The surface this binder covers, on a transposase from Roseofilum, is mostly helical with a short loop at one edge, and it mixes long charged side chains with some hydrophobic ones. The binder is an antibody Fv. All structures and binding effects here come from computation, not from experiment.

The target sequence, which may be just one domain of the protein: MNQKSYRRGRHSVTLLHVYLVFVVKYRRKVLATQIRLRITEILKELGKKMDFAVLEIDGEEDHIHLLIEYPPTYSISKLVNHLKGVSSRLLRKEFNLVPHSDHLWSPSYFAISCGGAPIEKIKQYIQQQGEKPPTAKLKGGA

The starting binder: VH: QVQLQQWGAGLLKPSETLSLTCGVYGESVSNRLWSWVRQPPGKRLEWIGEIDGSGSPNYHPSLKSRVTISLDMSKNQFSLNLTSVTAADTAVYFCARVEFSKKQEDAPWGQGTLVTVSS VL: DIQMTQSPSFVSASVGDRVTITCRASQGILRFFAWYQQKPGKAPKLVIYAASRLASGVPSRFSGSGSGTEFTLTISSLQPEDFATYYCQHLFEDSSFGQGTKLEIK

Binder residues carry H: for the heavy chain or L: for the light chain, numbered sequentially along each chain rather than by an antibody scheme. Anything without a prefix belongs to the target, so H100 is a target histidine and L90 a target leucine. At the start, the light chain lies along the helical stretch from E41 to K49 and reaches across to V86, L90, K93 and E94, while the heavy chain meets R89, K93 and H100. Each trial is made on the best design so far, the incumbent, and compared with it.

Trial 1 is H:L33→V in CDR-H1, where the leucine packs against K93. If the binder is given this mutation, it will likely bind the target much worse. The variant has no reliable docked position, so there are no new contacts to read. Valine is shorter and branches close to the backbone, and my inference is that it cannot reach far enough to cover the hydrocarbon stem of the lysine.

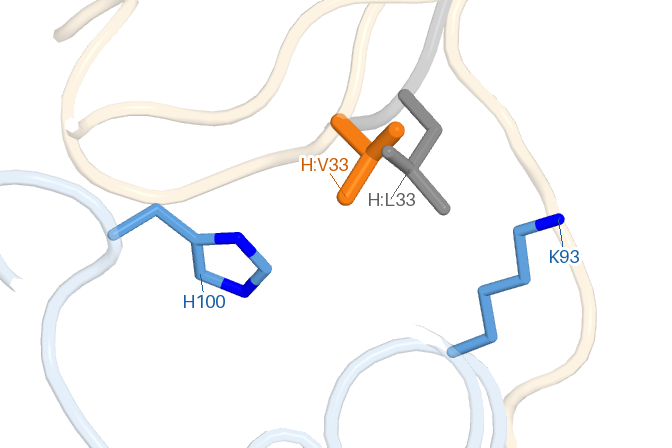
H:L33→V near target K93 and H100, with the old side chain in gray, the new one in orange and target residues in blue. Only one of the repeated predictions is pictured each time, with dashes for its possible hydrogen bonds; some don't hold up in repeat predictions, and the text doesn't count them.

Trial 2, H:K103→E, reverses the charge of a CDR-H3 lysine that has no lasting contact with the target. Modelling it suggests far poorer binding, and the way the variant sits becomes uncertain. The contacts don't explain this. An effect on the loop's shape or on longer-range electrostatics is possible, but that is a guess.

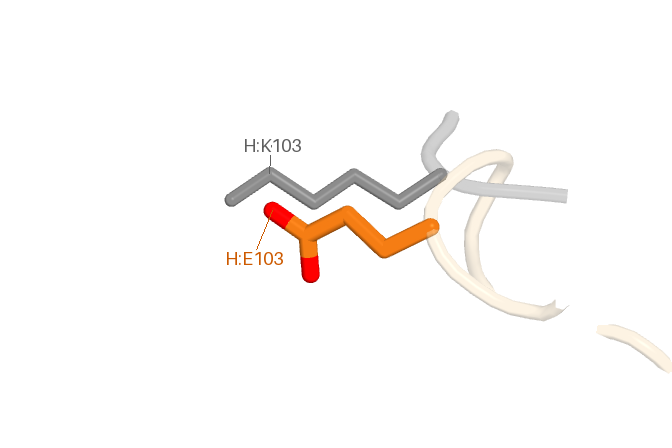
H:K103→E laid onto the earlier design's pose, with no target residue close enough to draw.

Trial 3 is H:F100→Y, which adds a hydroxyl to the CDR-H3 ring resting on K93. For this variant, the predicted strength of binding shrinks, and no dependable pose emerges. A hydroxyl needs room and a hydrogen-bond partner, and this particular interface may accommodate it poorly, though nothing in the contacts confirms that.

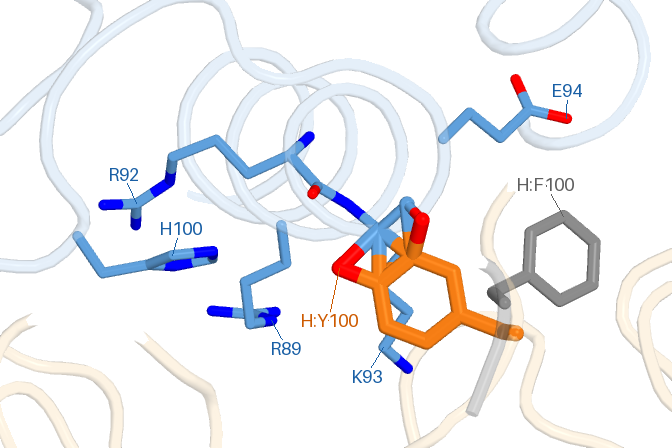
H:F100→Y with target R89, R92, K93, E94 and H100.

Trial 4, L:F92→D, replaces a CDR-L3 phenylalanine that packs against E45, L46 and L90. Checked in silico, it looks like a major downgrade, with no convincing placement on the target. The likely reason is that the ring covers a hydrophobic patch between the helices. Aspartate leaves those leucines uncovered and brings a negative charge close to E45.

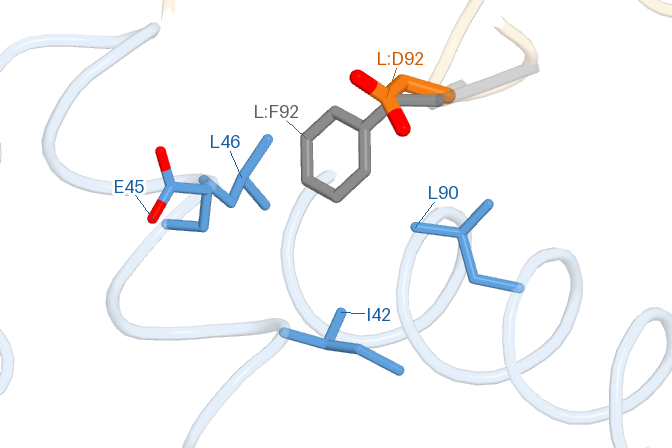
L:F92→D superimposed on the earlier design's pose, among target I42, E45, L46 and L90.

Trial 5 is H:D52→L in CDR-H2, where the aspartate only grazes R89, R92 and H100. Predicted affinity after the mutation: sharply reduced. The model cannot settle on a binding mode. Even with so little direct contact, an acid suits a spot flanked by arginines, and leucine probably gives up that attraction while putting a greasy group among charges.

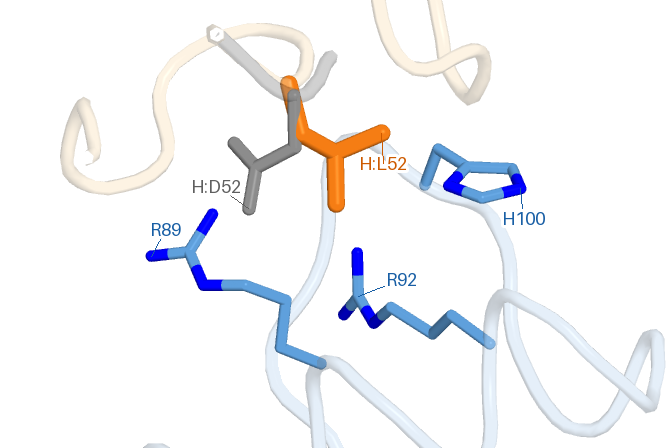
H:D52→L laid onto the earlier design's pose, beside target R89, R92 and H100.

Trial 6, L:G28→N, adds a side chain to a CDR-L1 glycine whose backbone hydrogen-bonds to E45. Honestly, the modelled mutant looks like a big step backward, and its docking is too uncertain to interpret. Glycine lets a backbone approach closely and adopt unusual angles, so asparagine may crowd the helix or shift the loop that makes the bond.

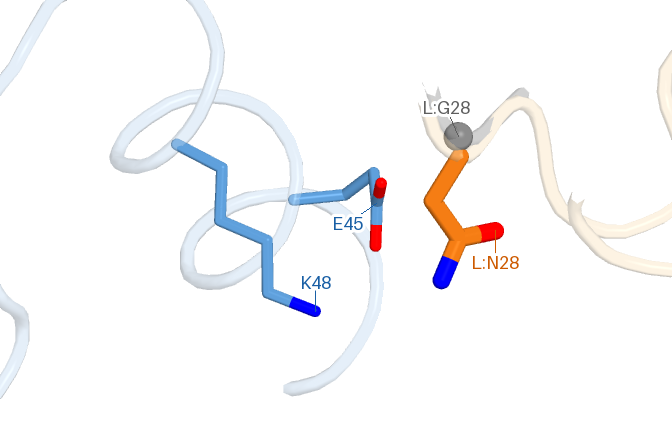
L:G28→N superimposed on the earlier design's pose, near target E45 and K48.

Trial 7 is H:N31→D, at a CDR-H1 residue with a backbone hydrogen bond to H100. With this mutation, the binder is expected to bind much worse, and it finds no trustworthy pose. Aspartate is almost the same shape as asparagine and could in principle keep a backbone bond, so the contact offers little explanation. The new charge or the loss of the amide may unsettle the loop.

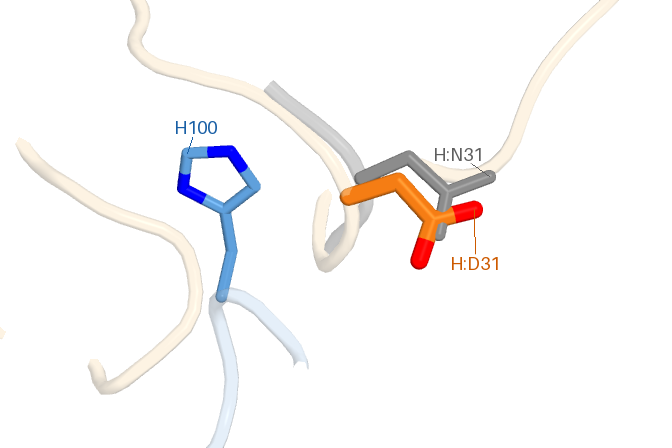
H:N31→D laid onto the earlier design's pose, next to target H100.

Trial 8, H:L33→F, returns to the CDR-H1 leucine on K93, with the starting design still the incumbent. The calculation suggests far better binding, and this variant becomes the incumbent. The ring packs against R89, R92, K93 and H100, and H:V98 now also packs on K93. Some contacts go: the H:N31 backbone bond to H100, the H:E50 salt bridge with R89, and the packing of L:F32 on K93.

Arginine and lysine have long stems that pack well against an aromatic face, and their charges can interact favorably with it too. Taken with the valine result, this suggests a space that valine underfills, leucine partly fills and phenylalanine fills well enough to outweigh the lost contacts.

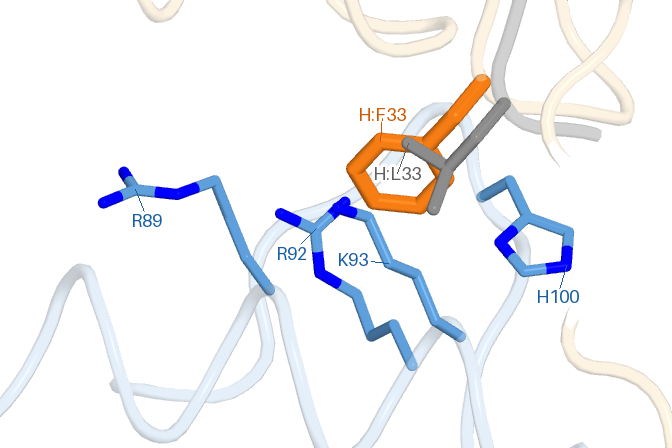
H:L33→F among target R89, R92, K93 and H100.

Trial 9 tries H:F100→Y on the new incumbent, where the phenylalanine still lies against K93. The computed strength of binding holds about level, so the mutation is not kept. Tyrosine packs on K93 and also on E94, without any evident benefit. The mutation that hurt in trial 3 is tolerated once H:F33 is present, perhaps because a better-anchored interface can absorb a small disturbance.

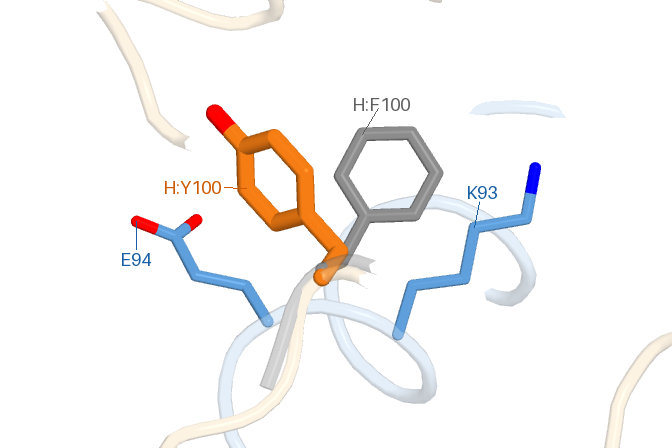
H:F100→Y beside target K93 and E94.

Trial 10 is H:D52→K. In the incumbent, this aspartate forms a salt bridge with R92. Run in silico, the mutation looks like a severe downgrade, and the complex no longer takes a well-defined arrangement. Lysine presumably trades the salt bridge for repulsion from the nearby arginines. Both a hydrophobic and a basic replacement have now fared badly, which points to the negative charge as the useful feature, although both are also bulkier than aspartate.

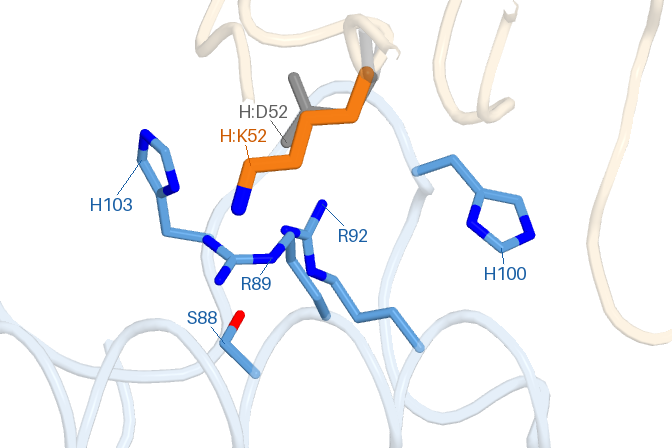
H:D52→K superimposed on the earlier design's pose, with target S88, R89, R92, H100 and H103.

Trial 11, L:R31→S, shortens a CDR-L1 arginine that just brushes R38. Expected affinity after the mutation: improved. The serine hydrogen-bonds to R38, and the variant takes over as the incumbent, carrying H:F33 with it. The gain plausibly comes from removing a positive charge beside another positive charge and supplying a small hydroxyl that the target arginine can bond to. This trial cannot separate the two effects.

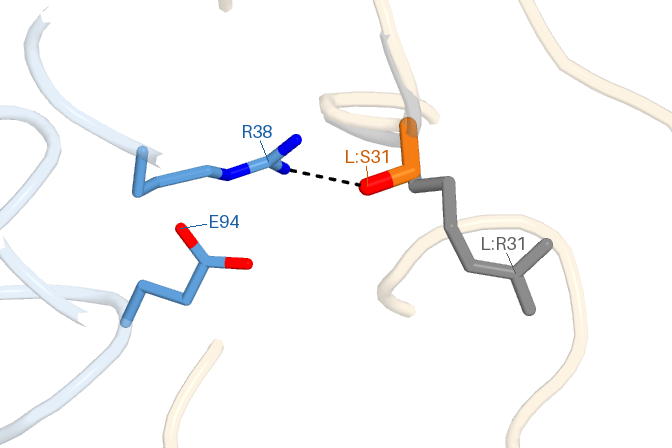
L:R31→S with target R38 and E94.

Trial 12 is H:K102→S, at a CDR-H3 lysine that makes no consistent target contact. Frankly, the prediction for this mutant looks like a wash, and the incumbent stays. Serine makes only a glancing contact with E94, probably too marginal to matter. Compare the neighboring H:K103, which also lacks a steady contact yet fares badly as glutamate: being out of contact does not by itself make a mutation safe.

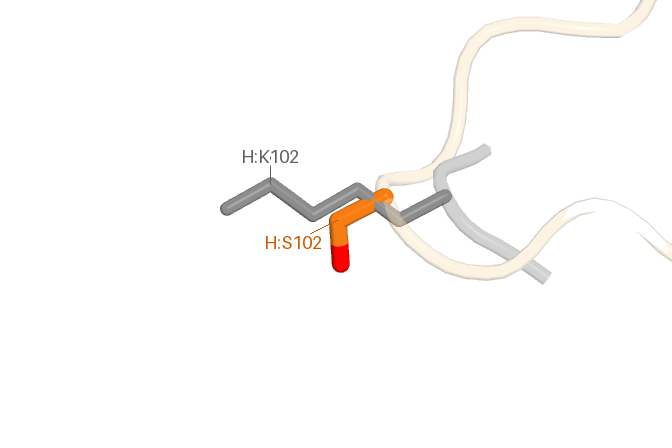
H:K102→S, with no target residue near enough to be shown.

Trial 13 puts H:F100→Y into the incumbent that has both H:F33 and L:S31, again replacing a ring packed on K93. Given this mutation, the binder will likely bind no differently, and phenylalanine is retained. Tyrosine simply keeps the K93 packing. Across the backgrounds tried, the shared ring seems to do the work, while the hydroxyl is neutral at best.

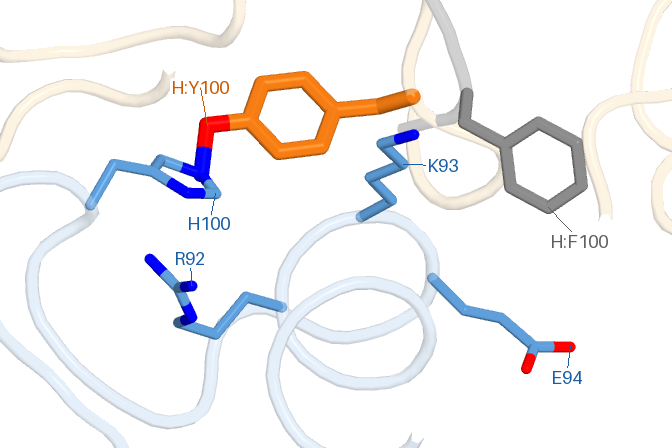
H:F100→Y near target R92, K93, E94 and H100.

Trial 14 is L:L91→H in CDR-L3. This leucine began with a backbone hydrogen bond to K93, but in the incumbent it only skims target L90. Modelling suggests essentially unchanged binding, so the leucine stays. Histidine makes the same faint contact, which implies that the side chain here contributes little to the interface, unlike its neighbor L:F92.

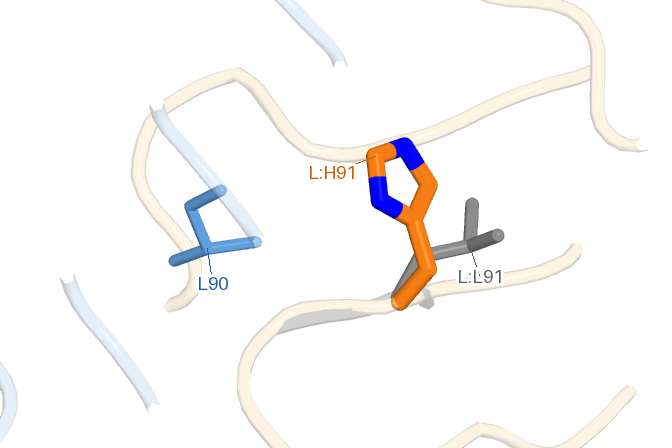
L:L91→H next to target L90.

Trial 15, H:V98→A, trims the CDR-H3 valine that packs against K93. For this variant, the predicted strength of binding persists, and the incumbent is unchanged. Alanine hardly reaches the lysine, so a contact fades at no apparent cost. Most likely H:F33 and H:F100 already cover K93 well enough.

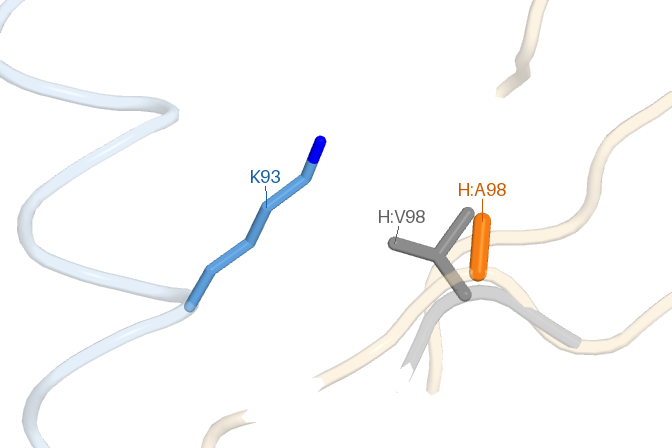
H:V98→A beside target K93.

The best design overall is the one from trial 11, which differs from the start by H:L33→F and L:R31→S. It is predicted to bind far better than the starting design, and its interface is modelled with confidence.

Its sequence: VH: QVQLQQWGAGLLKPSETLSLTCGVYGESVSNRFWSWVRQPPGKRLEWIGEIDGSGSPNYHPSLKSRVTISLDMSKNQFSLNLTSVTAADTAVYFCARVEFSKKQEDAPWGQGTLVTVSS VL: DIQMTQSPSFVSASVGDRVTITCRASQGILSFFAWYQQKPGKAPKLVIYAASRLASGVPSRFSGSGSGTEFTLTISSLQPEDFATYYCQHLFEDSSFGQGTKLEIK

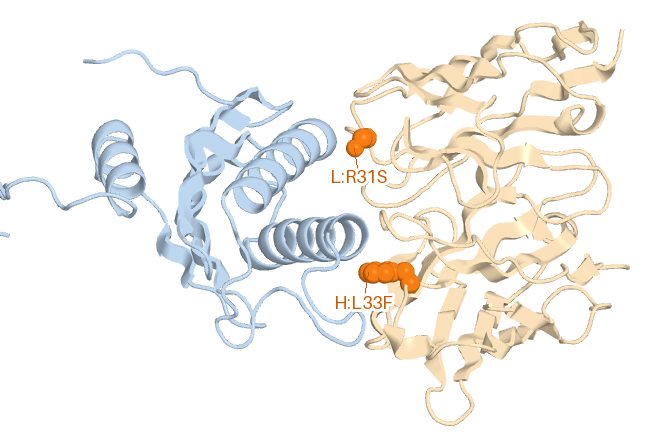
The whole final complex, with the target in pale blue, the binder in pale orange and the side chains that differ from the start as orange spheres.

For this target, the predictions favor aromatic rings in two places. H:F33 fills the space among R89, R92, K93 and H100, with H:F100 also covering K93, and L:F92 covers L46 and L90 beside E45. L:L30 and L:F32 extend that packing over I42, though neither was varied.

Around the rings, the models favor acids facing the target's basic residues. The case is best supported for H:D52 at R92, while the salt bridges from H:E50 to K93 and from L:E93 and L:D94 to K49 are present but untested. Opposite R38, a small hydrogen-bonding serine at L:31 is preferred to arginine.

The predictions argue against shrinking H:33, putting an acid at L:92, and swapping H:D52 for a hydrophobic or basic residue. They also favor keeping glycine at L:28 and avoiding new acids at H:31 and H:103, although those were tried only on the starting design. H:V98, H:K102 and L:L91 each tolerate the replacement tried, and tyrosine at H:100 offers no predicted advantage over phenylalanine.